User: The target is uracil-DNA glycosylase from Mycoplasmatota: MKDSWLNILQSEGKKEYFQKIISKLSQAEKEGEIYPEQTKMFRAFEFFQVNQTKVVFLGQDPYPSKGFADGLAFSSMNQKERPKSLQNIFLELKKDYPEVLLKSNSLDNWAKQGVLLLNTQLTVSSGKANSHKNFGWENFIIQVLKEVDKANENVVYVALGNKAYETYLKANIKINKMLRLSHPSPLSYNKSFKDGHLFLKINQRLKELNQQEIDFSTK

The starting binder is a nanobody, numbered sequentially like the target: QVQLVESGGGLVQPGGSLRLSCAASGFLGYFTVRSWVRQAPGEGFEWVSSIFLSNYTRDGDSAKGRFTTSRDDAKNTLYLQMSNLQPEDTGVYYCATSSLFDGLGEFDSWGQGTQVTVSS

Structure prediction before any mutation:
Amino acid sequence: MKDSWLNILQSEGKKEYFQKIISKLSQAEKEGEIYPEQTKMFRAFEFFQVNQTKVVFLGQDPYPSKGFADGLAFSSMNQKERPKSLQNIFLELKKDYPEVLLKSNSLDNWAKQGVLLLNTQLTVSSGKANSHKNFGWENFIIQVLKEVDKANENVVYVALGNKAYETYLKANIKINKMLRLSHPSPLSYNKSFKDGHLFLKINQRLKELNQQEIDFSTK
Amino acid sequence: QVQLVESGGGLVQPGGSLRLSCAASGFLGYFTVRSWVRQAPGEGFEWVSSIFLSNYTRDGDSAKGRFTTSRDDAKNTLYLQMSNLQPEDTGVYYCATSSLFDGLGEFDSWGQGTQVTVSS
Repeated sequence: MKDSWLNILQSEGKKEYFQKIISKLSQAEKEGEIYPEQTKMFRAFEFFQVNQTKVVFLGQDPYPSKGFADGLAFSSMNQKERPKSLQNIFLELKKDYPEVLLKSNSLDNWAKQGVLLLNTQLTVSSGKANSHKNFGWENFIIQVLKEVDKANENVVYVALGNKAYETYLKANIKINKMLRLSHPSPLSYNKSFKDGHLFLKINQRLKELNQQEIDFSTK
Repeated sequence: QVQLVESGGGLVQPGGSLRLSCAASGFLGYFTVRSWVRQAPGEGFEWVSSIFLSNYTRDGDSAKGRFTTSRDDAKNTLYLQMSNLQPEDTGVYYCATSSLFDGLGEFDSWGQGTQVTVSS
């Protein structure tokens, strides 16, 4: 991870709540596999420094199936099977940008351009979605979001669903910095994510902030 | 307890290259930093490099530009690729683990070391 993210992790890692995360992870490891691998757990912090953050996407937890989670929210290392939420993301992306190239399920190309693809829970037990919600990850993520907002006033925060919206509020993110739509999962896709023009709105907001637009192609 | 075993040392001429390996057996623990540390004859320990949880590395002054630290997660193995070796690089090379939250030099586990000798 880059130095500015490592500084946050080292500061938070000394706190009591973070020691509880470590304890719960160790216990969960005895009961089964945990995704993503430890080496990918902080992969969202590998592409740019805190103050270079342009856009934040906030997910819930990693994919619980083996071979899917790659350490980035919504992104998958599985090239044979696309997660349902990612499928809906790509469907709407093609409506906004008909010429977009979607060559893989990895969102690394977005991350390289300053998109922070962050889950509110950085781990999950195999086969058990949302199983680490009470480990204390949300305290860490709230602090990460506070540091991002402190370091750069021109960040676009994408709130997909009520959980992401509430997490941004707990981090004191101003509502006028948010783009709010329903979650892309099949259960909520039709509410407001469908035809929400998220990717056009992101790039319009970046243009208004005198920032380079994101090329949402995947490679 | 994790066990660390270094290998790949040997005798090499000045300007030569070596690749050291450190195989780990067992679980390293969450938030573990792995480091290369060396000891020249009659000297104290010198930090060479560290690799963090995700492929991020930091190098000591003596390693910058000449040594590359990497890992192979499938083999649970840490590597040190050394190039342009000089006589002052002679020593025993250890891999060691520490907590991410502790200061540098507070190592929890050590390997037995592998000898590197740079001599004509």

Expert: All structures and binding effects described here are predictions, and none has been measured.

User: The first step is S54F, in the binder's CDR2. What happens?

Expert: Ser54 hydrogen-bonds to the target's Glu46. The edit is expected to leave affinity about the same, so the starting design remains the parent, on which the next edit is made. Phe54 rests against the target's Met1, Leu9 and Phe42, while the binder's Phe31 loses contact with target residues Leu25, Gln38 and Met41. Gains and losses may cancel.

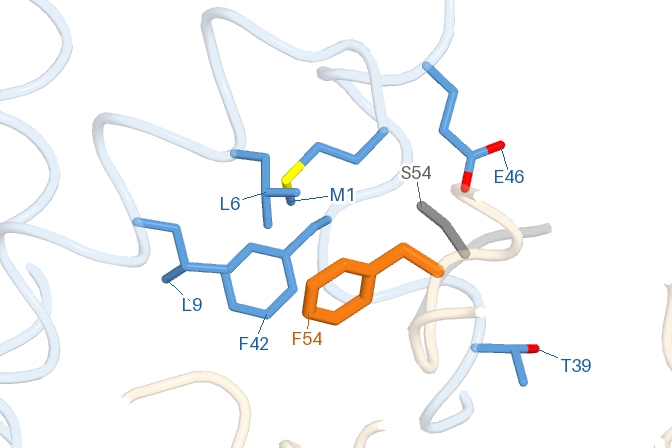
S54F is shown with the old side chain in gray, the new in orange, and target residues including Met1, Leu9, Phe42 and Glu46 in blue. Here and below, any dashes link polar atoms that lie close in one sampled model; the description keeps to bonds found in a majority of the models.

User: What about D102S, in CDR3?

Expert: Asp102 has no stable contact with the target. Serine is expected to enhance affinity, and this design becomes the parent. Ser102 makes no lasting contact either, so the contacts do not explain the gain.

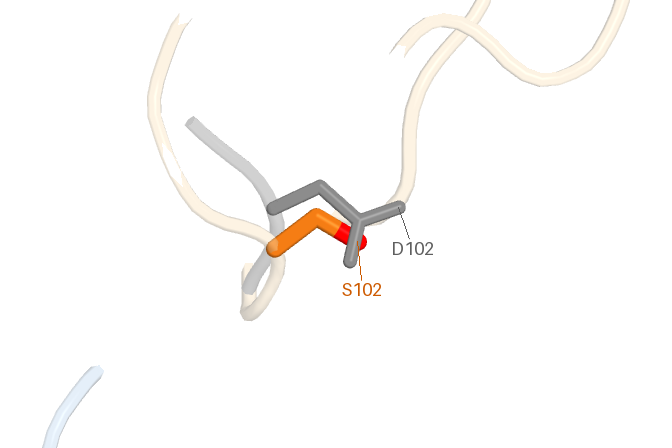
D102S is shown, with no target residue near enough to draw.

User: And Y56V, in CDR2?

Expert: Tyr56 hydrogen-bonds to the target's Asp3. Valine is expected to reduce affinity and is dropped. It only grazes the target's Met1, and its short, nonpolar side chain cannot replace the hydrogen bond, which may account for the loss.

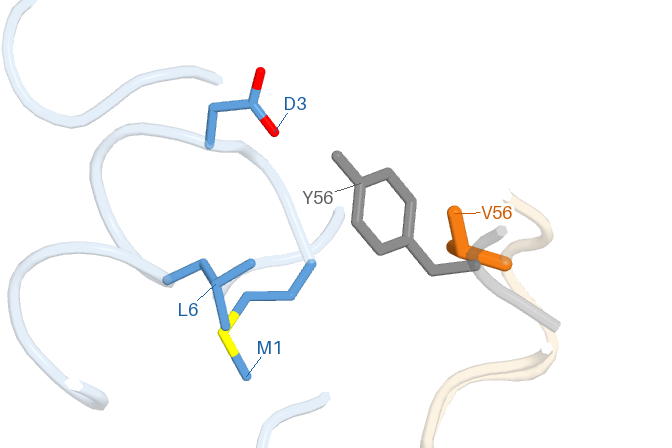
Y56V is shown beside the target's Met1, Asp3 and Leu6.

User: What does F31N do in CDR1?

Expert: Phe31 nestles among the target's Phe18, Ile22, Leu25, Met41 and Phe42, and its backbone hydrogen-bonds to Gln38. This edit is expected to reduce affinity sharply, so Phe31 stays. The binder can no longer be placed reliably. A small polar amide is probably a poor substitute for a ring in so hydrophobic a pocket.

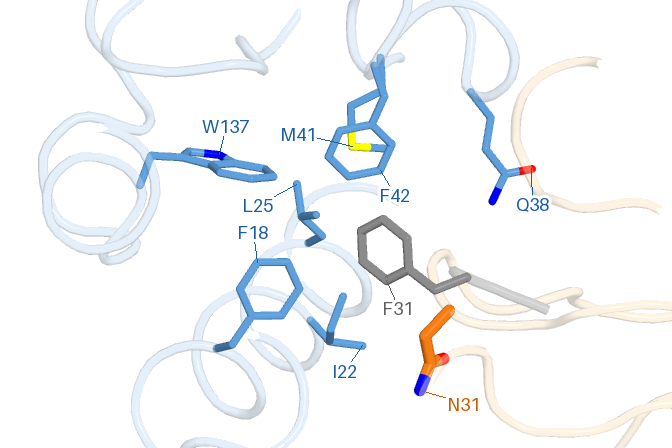
F31N is shown among target residues including Phe18, Ile22, Leu25, Met41 and Phe42.

User: The next step combines Y30Q in CDR1 with L53M and Y56H in CDR2. How does it fare?

Expert: Tyr30 lies against the target's Leu25, Ser26, Gln38 and Met41 and hydrogen-bonds to Glu29. Leu53 touches the target's Phe42, and Tyr56 bonds to its Asp3. Together the edits are expected to reduce affinity, and none is kept.

Gln30 bonds to the target's Glu29 and Gln38, Met53 still meets its Phe42, and His56 bonds to its Asp3 and Met1 backbone. Lost packing on the target's Leu25 and Met41 may outweigh the new polar contacts, but no single edit can be blamed.

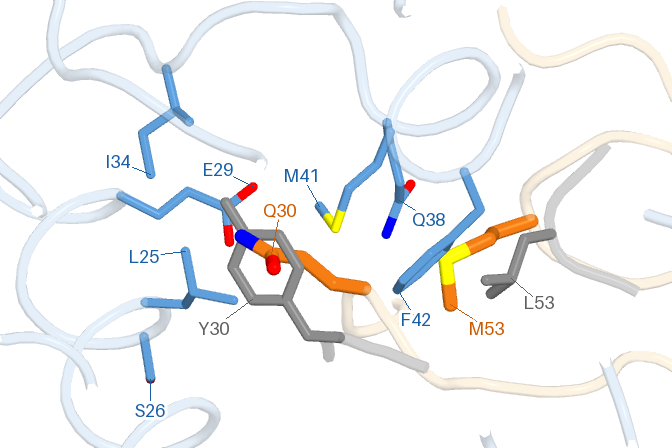
Y30Q and L53M are shown with target residues including Leu25, Glu29, Gln38 and Phe42.

User: What happens with Y56N?

Expert: The parent's Tyr56 still bonds to the target's Asp3. Little change in affinity is expected, and the parent stands. Asn56 hydrogen-bonds to the backbone of the target's Met1 instead. In this parent, one polar contact can apparently stand in for another, an option valine lacks.

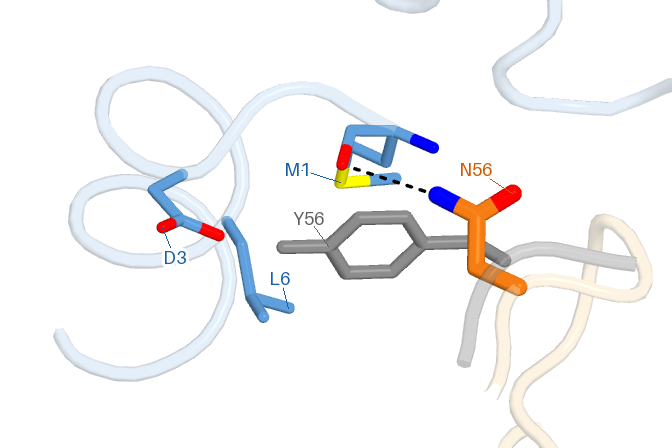
Y56N appears next to the target's Met1, Asp3 and Leu6.

User: How about L100Y, in CDR3?

Expert: Leu100 sits against Leu9 and Gln10 on a target helix, with a backbone hydrogen bond to Gln10. Tyrosine is expected to reduce affinity greatly and is discarded. No dependable binding arrangement emerges, perhaps because the long, rigid ring does not fit where leucine does.

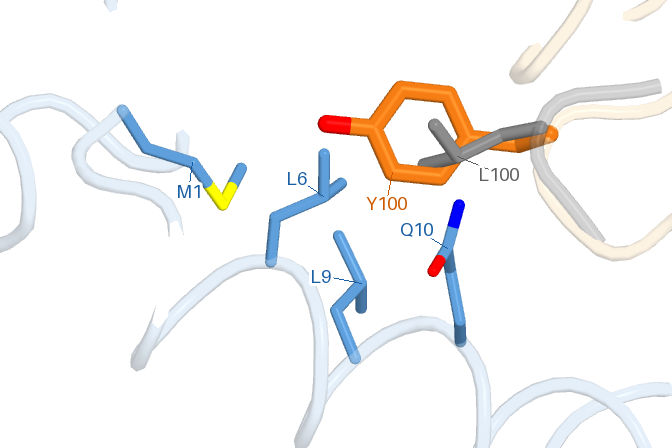
L100Y is shown with the target's Met1, Leu6, Leu9 and Gln10.

User: What if Y30H, L53D and L100T come together?

Expert: Tyr30 covers the target patch around Leu25 and Glu29, Leu53 meets the target's Phe42, and Leu100 meets its Leu9 and Gln10. A large reduction in affinity is expected, so the parent is unchanged. The complex is too uncertain to assign contacts. A charge beside the target's Phe42 and less hydrophobic surface elsewhere could both contribute, but the effects cannot be separated.

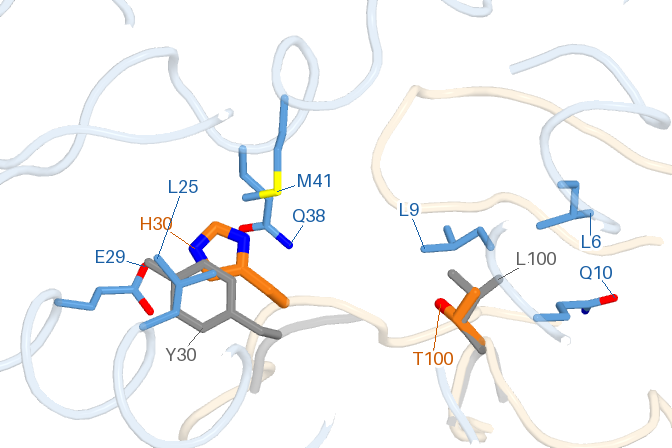
Y30H and L100T are shown with target residues including Leu9, Gln10, Leu25 and Glu29.

User: And L53I, Y56R and F101L?

Expert: Leu53 touches the target's Phe42, and Tyr56 its Asp3. Phe101, in CDR3, lies across the target's Leu9, Gln10, Gly13, Phe18 and Ile22. The combination is expected to reduce affinity severely and is not carried forward. Its placement is unresolved. Glycine leaves room on a helix for a flat ring, which leucine may fill poorly, though either other edit could be responsible.

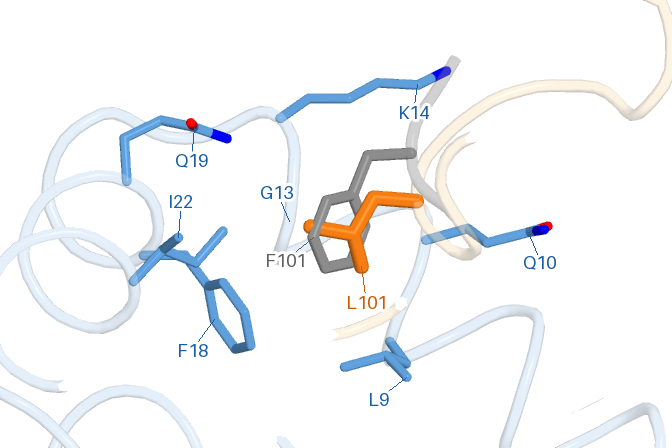
F101L is shown with target residues including Leu9, Gln10, Gly13, Phe18 and Ile22.

User: What comes of Y30R, Y56H and S98R?

Expert: Tyr30 packs around the target's Leu25 and bonds to its Glu29, Tyr56 bonds to its Asp3, and Ser98 in CDR3 has no regular partner. These edits are expected to reduce affinity and are set aside.

Arg30 forms a salt bridge with the target's Glu29 and bonds to its backbone at Ile34 and Pro36. His56 reaches the target's Met1 and Asp3, while Arg98 stays unengaged. The binder's Phe31 loses its backbone bond to the target's Gln38, but the contacts offer no clear explanation.

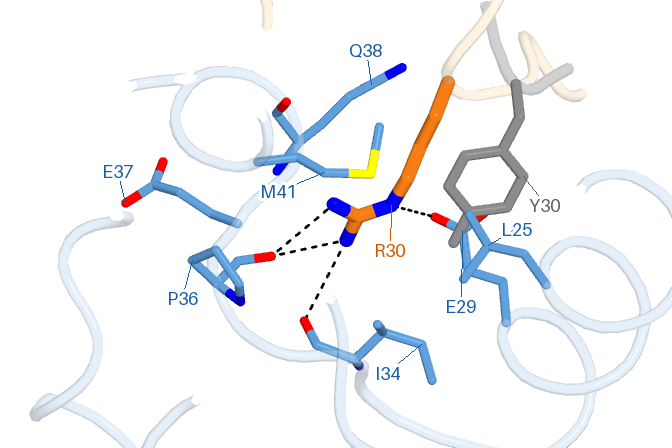
Y30R is shown with target residues including Leu25, Glu29, Ile34 and Pro36.

User: What does F27L do in CDR1?

Expert: Phe27 leans on the target's Glu29. Leucine is expected to reduce affinity, so the ring stays. Leu27 makes no persistent contact, and the binder's Tyr30 loses its hydrogen bond to that glutamate. The ring may help hold CDR1 against the target helix.

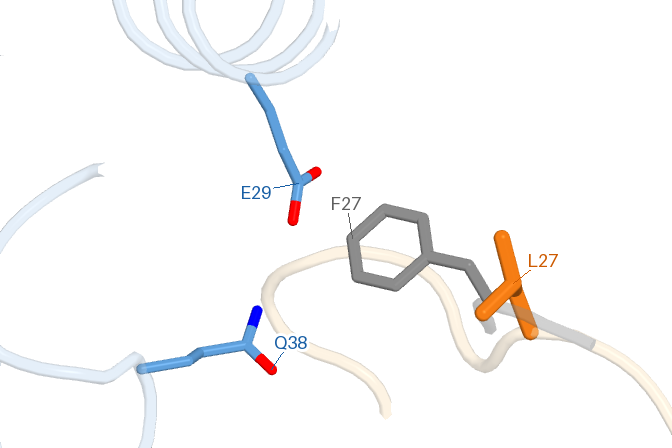
F27L is shown near the target's Glu29 and Gln38.

User: And Y30T?

Expert: Tyr30 contacts the target's Leu25, Ser26, Gln38 and Met41 and bonds to Glu29. Threonine is expected to enhance affinity and joins D102S in the parent.

Thr30 keeps most of that packing and hydrogen-bonds to the target's Glu29 and Gln38. The binder's Ser54 shifts from the target's Glu46 to its Gln38 and Thr39, while the binder's Phe31 gives up some contacts. Threonine's methyl and hydroxyl may serve this partly hydrophobic, partly polar patch with less bulk.

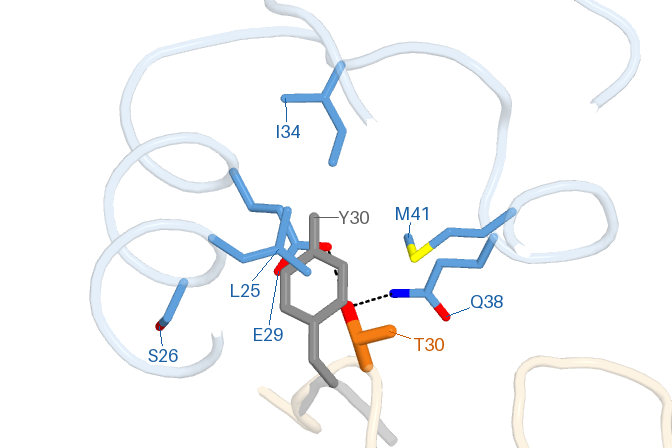
Y30T is shown with target residues including Leu25, Glu29, Gln38 and Met41.

User: How does R58E, in CDR2, fare?

Expert: Arg58 forms a salt bridge with the target's Asp3. Reversing the charge is expected to reduce affinity steeply, and arginine is retained. Glu58 finds no stable partner, and the binder's Phe52 comes away from the target's Leu6. The likely cause is an attraction replaced by repulsion between two acidic side chains.

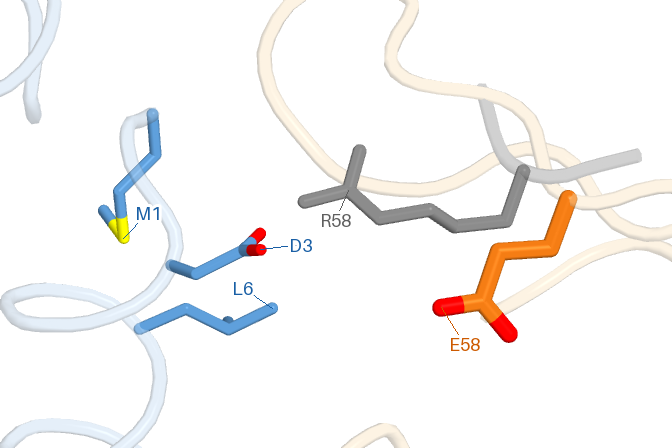
R58E is shown with the target's Met1, Asp3 and Leu6.

User: This step makes F52L, S54F and T57I, all in CDR2. What follows?

Expert: Phe52 touches the target's Leu6, Ser54 hydrogen-bonds to its Gln38 and Thr39 backbone, and Thr57 has no consistent contact. The trio is expected to enhance affinity, giving a new parent.

Leu52 still meets the target's Leu6, Phe54 rests on its Gln38, and Ile57 remains unengaged. The binder's Leu53 gains the target's Leu9, and the binder's Asn55 bonds to the target's Thr39 backbone. The loop may settle more snugly as a whole. No edit can take sole credit, and S54F alone appears neutral in the starting design.

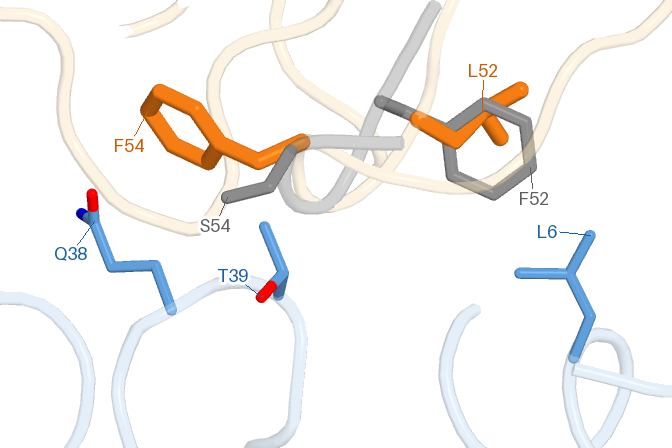
S54F and F52L are shown with the target's Leu6, Gln38 and Thr39.

User: What about L53F?

Expert: Leu53 now fits among the target's Met1, Leu9 and Phe42. Phenylalanine is expected to reduce affinity greatly and is rejected. Of those partners it keeps only Phe42, and the binder's Tyr56 loses the target's Glu46. The ring may be too bulky for this spot and displace the loop.

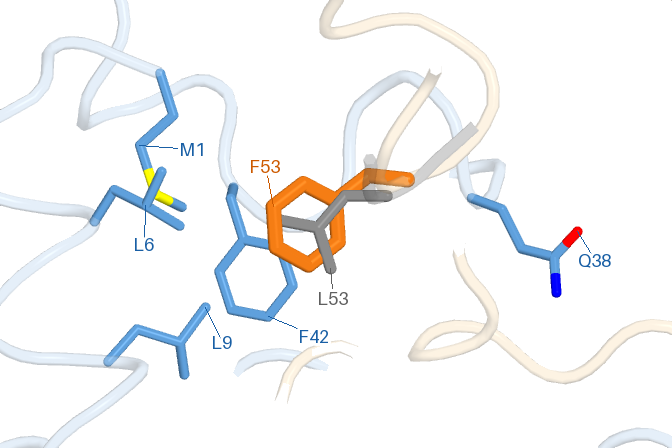
L53F is shown with target residues including Met1, Leu9 and Phe42.

User: What does Y56H do by itself?

Expert: In this parent, Tyr56 lies against the target's Met1 and Glu46 and hydrogen-bonds to the latter. A large reduction in affinity is expected, so tyrosine remains. His56 turns to the target's Asp3 and Leu6, and the binder's Phe27 and Asn55 also lose contacts. Histidine may be too short to reach the glutamate, and here a substitute hydrogen bond seems insufficient.

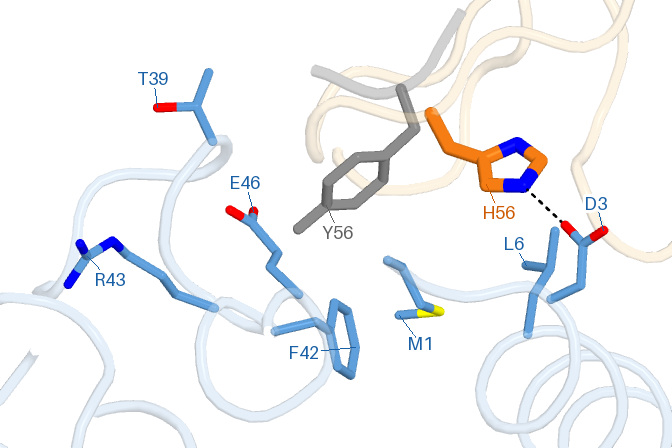
Y56H is shown with target residues including Met1, Asp3, Leu6 and Glu46.

User: And N55Y, in the same loop?

Expert: Asn55 touches the target's Thr39 and hydrogen-bonds to its backbone and to the target's Glu46. Tyrosine is expected to reduce affinity and is not adopted. It rests against that glutamate but makes neither bond, suggesting that a compact amide bridges these groups better.

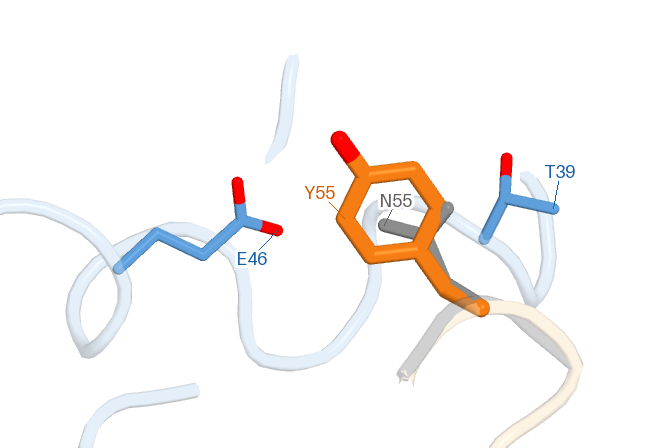
N55Y is shown with the target's Thr39 and Glu46.

User: Which design is best overall?

Expert: It carries Y30T, F52L, S54F, T57I and D102S, which together are expected to enhance affinity greatly over the start, with a confidently predicted interface.

Its sequence is: QVQLVESGGGLVQPGGSLRLSCAASGFLGTFTVRSWVRQAPGEGFEWVSSILLFNYIRDGDSAKGRFTTSRDDAKNTLYLQMSNLQPEDTGVYYCATSSLFSGLGEFDSWGQGTQVTVSS

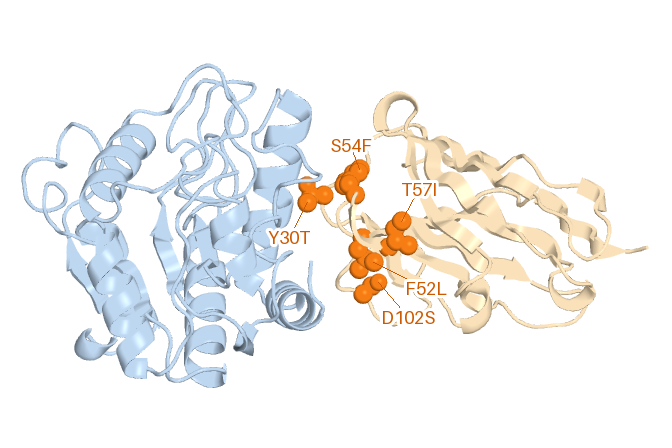
The final complex is shown with the target in pale blue, the binder in pale orange, and side chains that differ from the start as orange spheres.

User: What does this target want from a binder?

Expert: The predictions favor a closely fitted hydrophobic center. The binder's Phe31 and Phe101 supply aromatic rings around the target's Phe18 and Ile22, while leucines at binder positions 52, 53 and 100 cover the target's Leu6, Leu9 and Phe42.

Around that center, they favor Phe27 and a compact Thr30 on the binder facing the target's Glu29, hydrogen-bonding Asn55 and Tyr56 facing its Glu46, and a positive Arg58 facing its Asp3. Serine is preferred to aspartate at binder position 102, without an evident reason.

They argue against a small polar residue at binder position 31, aromatic rings at 53, 55 or 100, leucine at 27, valine or histidine at 56, and a negative charge at 58.